# Refining a nanobody against the PINc domain of Nob1

The target is the PINc domain of endoribonuclease Nob1 from Pyrococcus abyssi: LKLVLDSSVFIQGLDIEGYTTPKVVDEVKDRESRILLESLISSGKVKVVEPSKEALRAVKNAALKTGEIEELSEADLEVLALAYELKAEVFSDDYNVQN

The starting nanobody is: QVQLVESGGGLVQPGGSLRLSCVASGFTARERFLGYMGWFRQAPGKEREGLSRIGLFLGDYTSYSDSVKGRFTISRDNAKNTVYLQMNSLKPEDTAVYYCARLRNYRLSTGSADYWGQGTQVTVSS

Predicted complex (target, then binder):
Amino acid sequence: LKLVLDSSVFIQGLDIEGYTTPKVVDEVKDRESRILLESLISSGKVKVVEPSKEALRAVKNAALKTGEIEELSEADLEVLALAYELKAEVFSDDYNVQN
Amino acid sequence: QVQLVESGGGLVQPGGSLRLSCVASGFTARERFLGYMGWFRQAPGKEREGLSRIGLFLGDYTSYSDSVKGRFTISRDNAKNTVYLQMNSLKPEDTAVYYCARLRNYRLSTGSADYWGQGTQVTVSS
Repeated sequence: LKLVLDSSVFIQGLDIEGYTTPKVVDEVKDRESRILLESLISSGKVKVVEPSKEALRAVKNAALKTGEIEELSEADLEVLALAYELKAEVFSDDYNVQN
Repeated sequence: QVQLVESGGGLVQPGGSLRLSCVASGFTARERFLGYMGWFRQAPGKEREGLSRIGLFLGDYTSYSDSVKGRFTISRDNAKNTVYLQMNSLKPEDTAVYYCARLRNYRLSTGSADYWGQGTQVTVSS
């Protein structure tokens, strides 16, 4: 099982093995979240991988077809592109939960 | 405001097939692109169980519970904001109310669900 982690994982303090992207790393500004992220990267539990240009284009084209590309951050686009390229699942935890 | 509307339920004989649809509206782009959709069901007197889930944007990463693997197929049509559940080889044990749900991550569990549809009844009976 391959996972691509968005910034919410690190902001929430979750210790999850997986991949992330340079733009997600850039989004993590909080000191405590940054310390966790750097620890996970240095231990090899989280791997920072830049998605290919081809994967980014595929994601951007799909988002253009829905007319919603401007509602997605650069980090969102990278997460989607990397998940597409690696055939990985996305782990995000910043939405409300309905019981 | 987010809405999920299921359709396609009904009465069917054992061995028959049905296709359920779930039309989604009101989601942000991020909710649609980074999220998952799942199908669940609940029979009388039982807990709601996860059946299948699919990522909403790119890729074909699907997951199925053992009880439906090989008989049910989840799919999506992003242009219509619709997720489908093709149910083949239906058995009386498949009788339940079927729900679609938006999941905040890949896990097929009720605890991961942000939003639920109202449900559609499927009855498998001779």

Both chains are numbered sequentially, without an antibody scheme. All structures and outcomes here are computed predictions, and real binding may differ.

The site combines acidic clusters with nonpolar patches. From CDR1, R30 forms salt bridges with target D6, D76 and D94, A29 nestles against target E68, E71 and L72, and F33 rests on target A63, L72 and L80. CDR2 lies along the target's helices, and its R53 pairs with target E89. From CDR3, R104 pairs with target D93, while Y106 covers a strand surface around target F91.

Each step is compared with the reference, the best design so far, and its replacements are kept only if it ranks higher.

## Step 1: A29W + Y106M + R107W

This combination ranks far worse than the starting design. In the reference, A29 fits against target E68, E71 and L72, Y106 covers target L1, L3, E89 and F91, and R107 grazes F91. The variant cannot be placed reliably. Crowding by W29 is plausible, but the replacements are not separated.

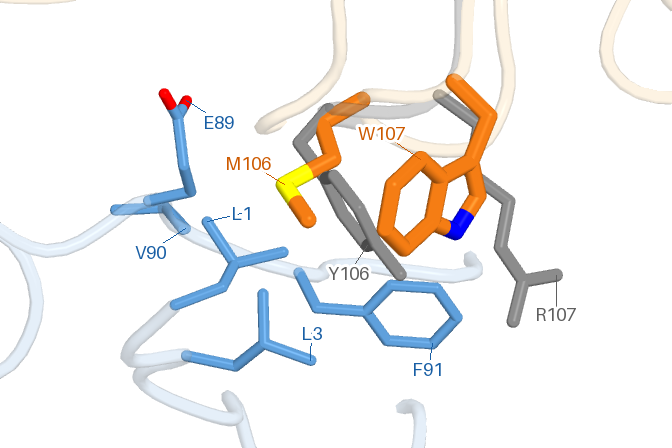
Y106M + R107W near target L1, L3, E89 and F91, with old side chains in gray, new ones in orange and target residues in blue. In every panel, a dashed line is a polar contact in that particular model; only those that persist from model to model count as bonds in the text.

## Step 2: R30E + Y61E + D114K

The variant ranks far lower. Its position is uncertain, leaving only the old contacts: R30 with the target's aspartates, Y61 with target K87 and D114 marginally with target N96. Reversing the charge that faces D6, D76 and D94 is the likeliest cause.

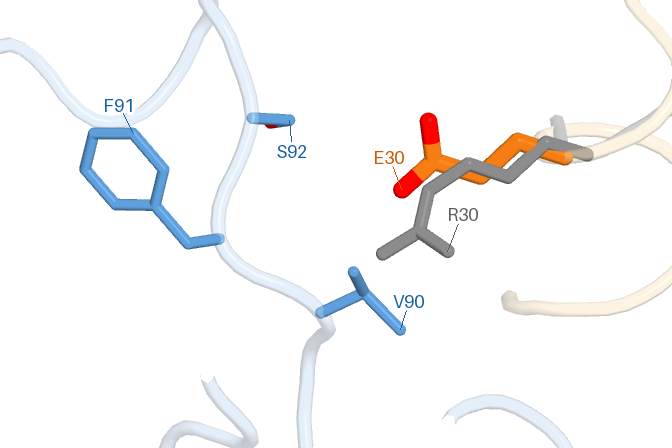
R30E with target V90, F91 and S92, the old binder superimposed on the new pose.

## Step 3: A29H + D114V

This pair is computed to be strongly unfavorable. No dependable complex emerges. D114 only brushes target N96, whereas A29 sits close against target E68, E71 and L72, so I suspect the histidine ring lacks room.

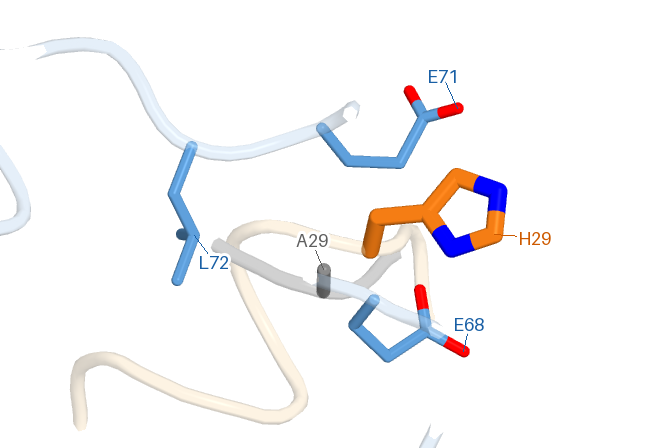
A29H beside target E68, E71 and L72.

## Step 4: G59L + Y106P

These replacements rank far better, and both enter the reference. Where glycine has no lasting contact, L59 leans on target Y84 and K87. P106 gives up target L1 and L3 but keeps E89 and F91. Binder N105 also reaches F91, and E31 gains a hydrogen bond to target N96. Leucine adds nonpolar surface and proline may hold CDR3 in a suitable shape, though this step cannot divide the credit.

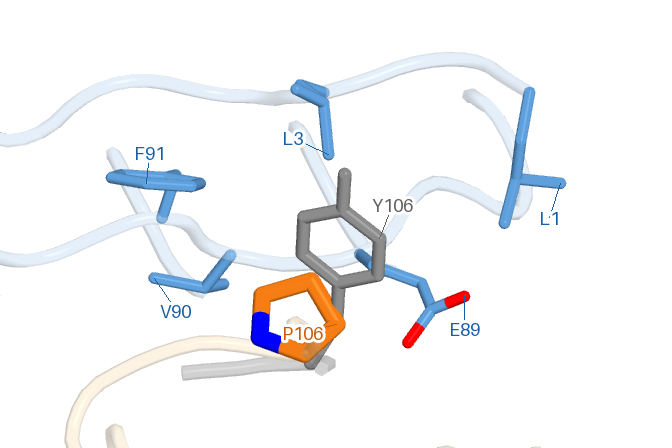
Y106P against target L1, L3, E89 and F91.

## Step 5: F57W + R104L + Y115R

Against the new reference, this set ranks far worse. W57 adds target A63 to its helix contacts, and R115 loses the tyrosine's contact with target N96. L104 makes backbone hydrogen bonds with target S92 but cannot keep the salt bridge to D93. Binder R30 also loses its bridge to target D94. Leaving these acids unpaired probably outweighs the gains.

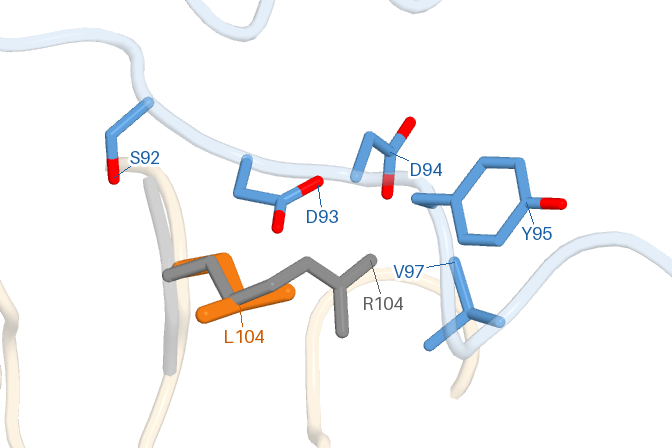
R104L among target S92, D93, D94 and Y95.

## Step 6: Y61F

Y61F ranks worse. The ring still lies against target K87, A88 and E89, but the hydrogen bond to the K87 backbone goes with the hydroxyl. That suggests a polar group is useful here, although contacts also shift at binder E31, F33 and F57.

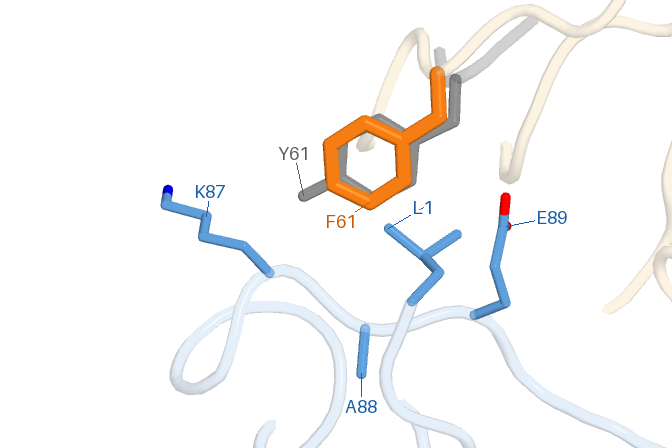
Y61F beside target K87, A88 and E89.

## Step 7: F33Y + Y61F

Together these rank lower than the reference. Y33 keeps the ring contacts with target A63, L72 and L80 and adds hydrogen bonds to T66 and E68. However, F61 again lacks the backbone bond, and binder A29 loses its hydrogen bond to target E71 and its contact with L72. The new bonds apparently do not compensate.

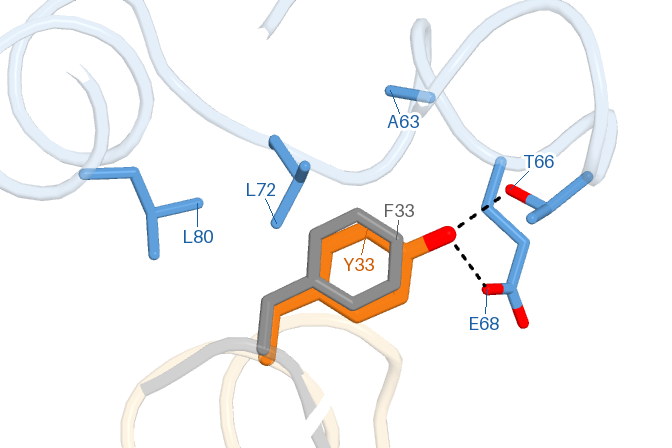
F33Y among target A63, T66, E68, L72 and L80.

## Step 8: F33Y + R107I

The result is computed to be slightly unfavorable. Y33 again bonds to target T66 and E68, and I107 touches target F91 as the arginine does. Several losses elsewhere may explain the small deficit, including the salt bridge from binder R30 to target D94.

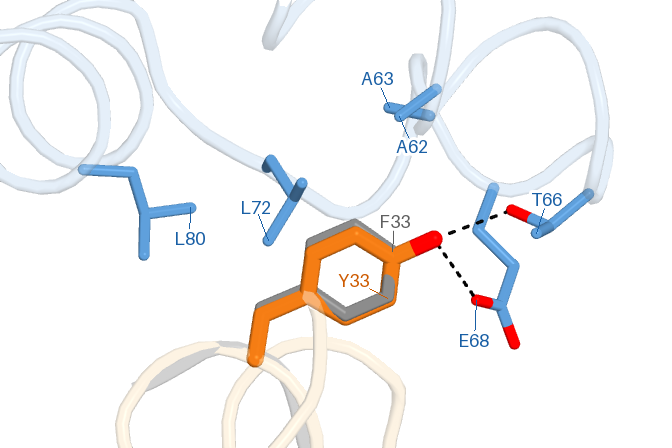
F33Y with target A62, A63, T66, E68, L72 and L80.

## Step 9: A29I

This single replacement ranks far lower. Alanine fits against target E68, E71 and L72, with its backbone bonded to E71, whereas the isoleucine variant has no trustworthy placement. Tryptophan and histidine give the same result in combinations, so the natural inference is that this position needs a small side chain.

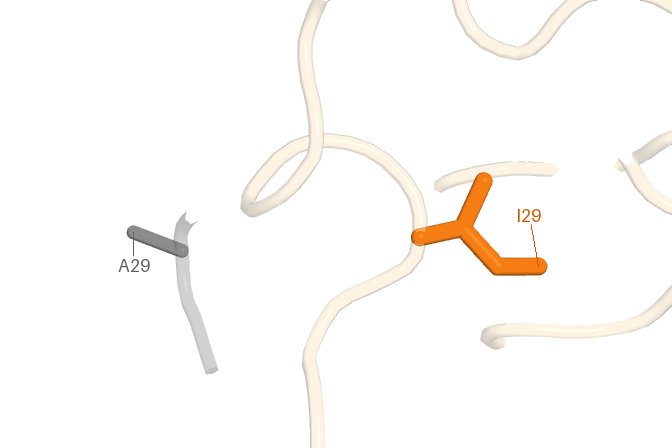
A29I, with the old binder overlaid on the new pose and no target residue near enough to draw.

## Step 10: L59N + Y61N + P106Y

The combination ranks worse. N59 exchanges contacts with target Y84 and K87 for hydrogen bonds to the backbone of A83 and A88, and N61 bonds to target K87, A88 and E89. Y106 regains target L1 and L3. These additions do not account for the decline, which may reflect the loss of proline's constraint on the loop.

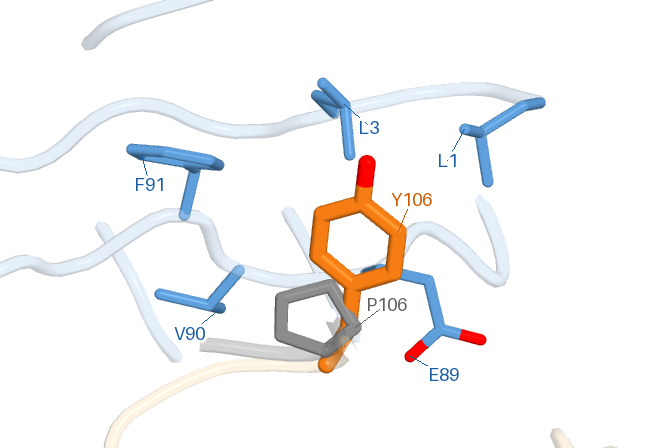
P106Y over target L1, L3, E89 and F91.

## Step 11: A113W + D114Y

This aromatic pair is computed to be strongly unfavorable. W113, like alanine, finds no stable partner, while Y114 turns marginal contacts into packing against target Y95 and V97. Meanwhile binder A29 loses its bond to target E71 and its contact with L72, and F33 leaves target T66. Extra bulk in CDR3 may disturb the seating of CDR1.

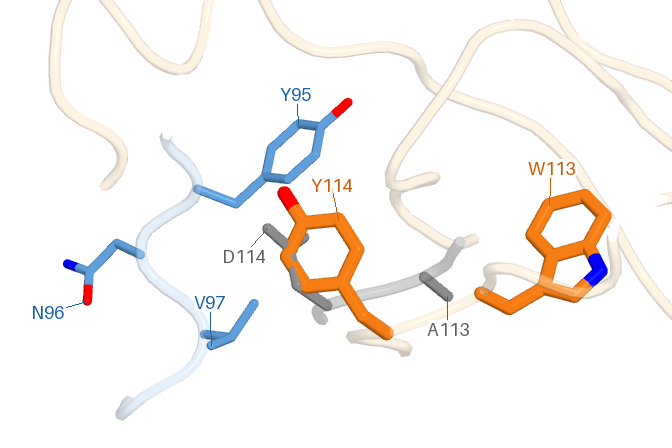
A113W + D114Y near target Y95, N96 and V97, the old binder superimposed on the new pose.

## Step 12: L59T + Y61N + N105T

This variant ranks about level with the reference, which stays. T59 retains target Y84 but not K87. N61 replaces the tyrosine's bond to the target backbone with one to E89, and T105 keeps target F91 while losing a bond to S92. Smaller polar residues seem tolerable here, at least together.

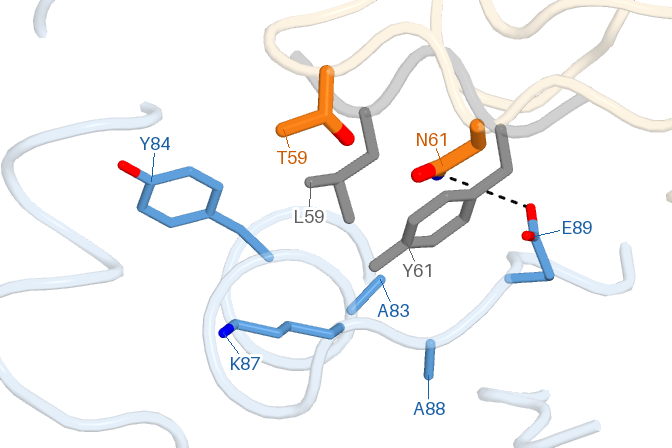
L59T + Y61N beside target Y84, K87, A88 and E89.

## Step 13: R30F + L59F + P106H

These replacements rank far worse. The complex is too uncertain to show how F59 and H106 treat their old partners, including target Y84 and F91. Phenylalanine cannot reproduce R30's salt bridges to target D6, D76 and D94, making it the main suspect, though it is not tested alone.

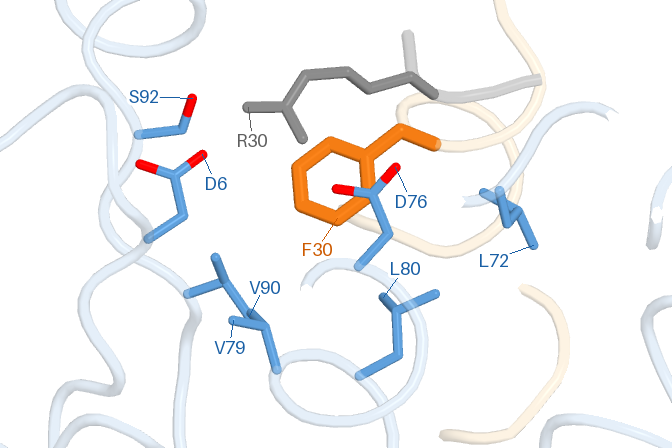
R30F among target D6, L72, D76, L80 and S92.

## Step 14: F33Y

On its own, F33Y ranks lower. The hydroxyl bonds to target T66 and E68 while the ring stays against A63, L72 and L80. Binder A29 loses target L72, as in the earlier Y33 variants. The bonds may not repay that shift and the cost of burying a hydroxyl in this background.

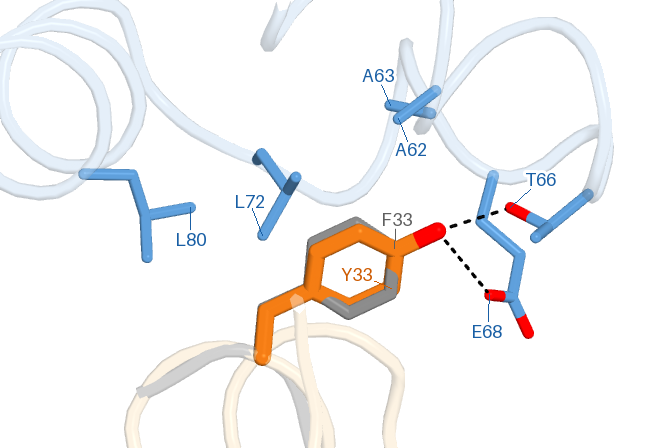
F33Y surrounded by target A62, A63, T66, E68, L72 and L80.

## Step 15: F33Y + G55S + R107I

This set ranks better and is carried forward whole. Y33 makes its familiar bonds to target T66 and E68, I107 stays on target F91, and S55, like glycine, has no persistent target contact. Yet G55S is the only difference from step 8, so it earns the credit in this background. Direct contacts do not explain why; serine may steady CDR2.

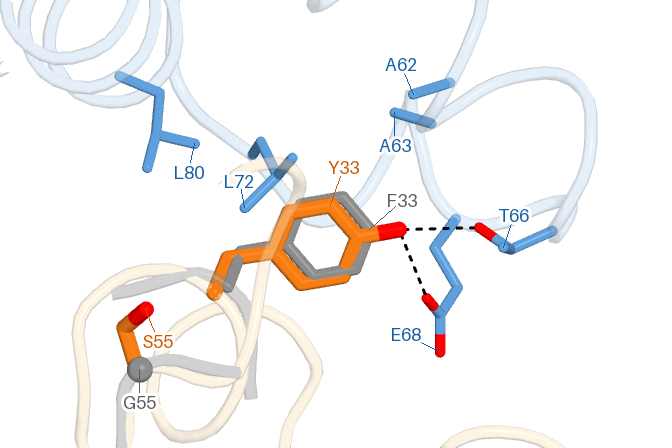
F33Y + G55S with target A63, T66, E68, L72 and L80.

## Step 16: M37I

M37I is computed to be favorable and joins the reference. Neither side chain engages the target consistently, and binder Y36 loses a hydrogen bond to target E89, so the interface offers no explanation. A branched residue may support the base of CDR1 better from within the nanobody.

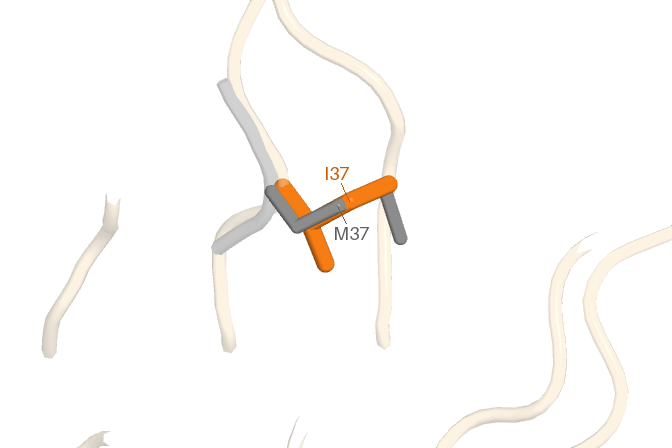
M37I, with no target residue close enough to draw.

## Step 17: P106Y

Restoring tyrosine ranks far lower. It adds target L1 and L3 to proline's contacts with E89 and F91, but binder R30 fits less closely against target D76, L34 leaves target V90, and Y61 loses its bond to the target A88 backbone. Proline's effect on loop shape seems more valuable than tyrosine's reach, which suggests it contributes much of the gain in step 4.

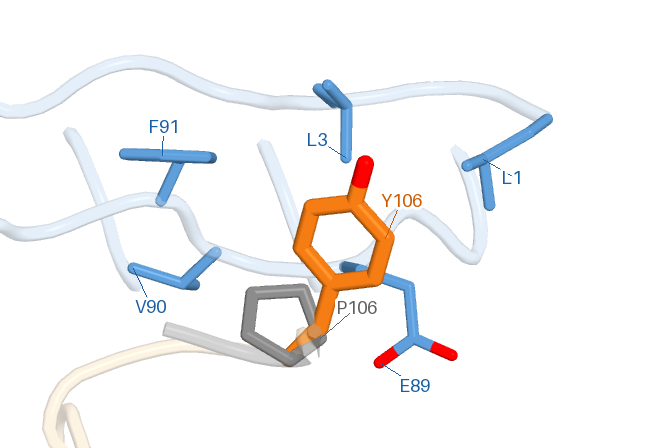
P106Y beside target L1, L3, E89, V90 and F91.

## Step 18: L59N

L59N ranks about the same, so leucine stays. Asparagine also rests against target Y84, with modest rearrangements elsewhere. Together with the threonine in step 12, this suggests the position need not be hydrophobic.

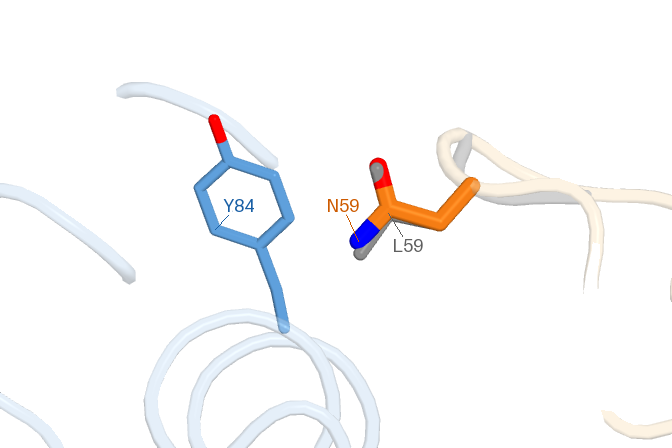
L59N next to target Y84.

## The final design: F33Y + M37I + G55S + G59L + Y106P + R107I

The best design is the one from step 16, which ranks far better than the start and has a confidently predicted interface: QVQLVESGGGLVQPGGSLRLSCVASGFTARERYLGYIGWFRQAPGKEREGLSRISLFLLDYTSYSDSVKGRFTISRDNAKNTVYLQMNSLKPEDTAVYYCARLRNPILSTGSADYWGQGTQVTVSS

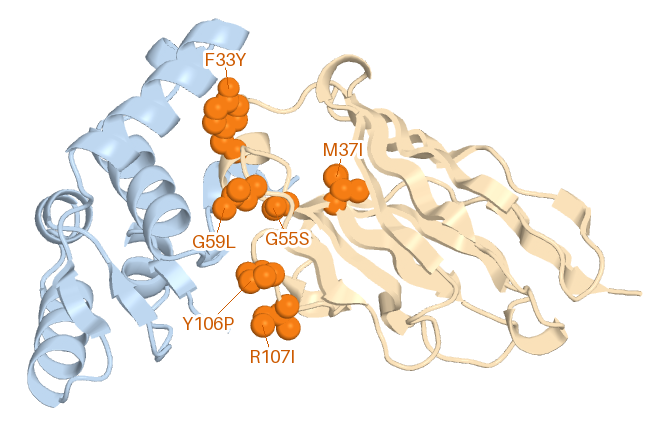
The whole final complex, with the target in pale blue, the binder in pale orange and side chains that differ from the start as orange spheres.

## What this target wants from a binder

The predictions favor positive charge facing the target's acids: binder R30 at D6, D76 and D94, and binder R104 at D93. Every variant lacking either ranks far worse, though always with other replacements present. Binder R32 and R53 pair with target E68 and E89, but are untested.

Along the helices, they favor a small alanine at binder position 29. An aromatic ring at 33 covers target A63, L72 and L80, with tyrosine coming out ahead only alongside G55S + R107I. Along the strands, they favor binder P106 against target E89 and F91, and a hydrogen-bonding side chain at binder position 61. Position 59 accepts leucine or asparagine beside target Y84. Binder S55 and I37 help without steady target contacts, perhaps by shaping the loops.

The predictions argue against enlarging binder position 29, removing the arginines at 30 and 104, using phenylalanine at 61 or tyrosine at 106, and placing large aromatics at both 113 and 114. Added contacts alone are a poor guide to predicted binding here, since they often come with losses elsewhere in the interface.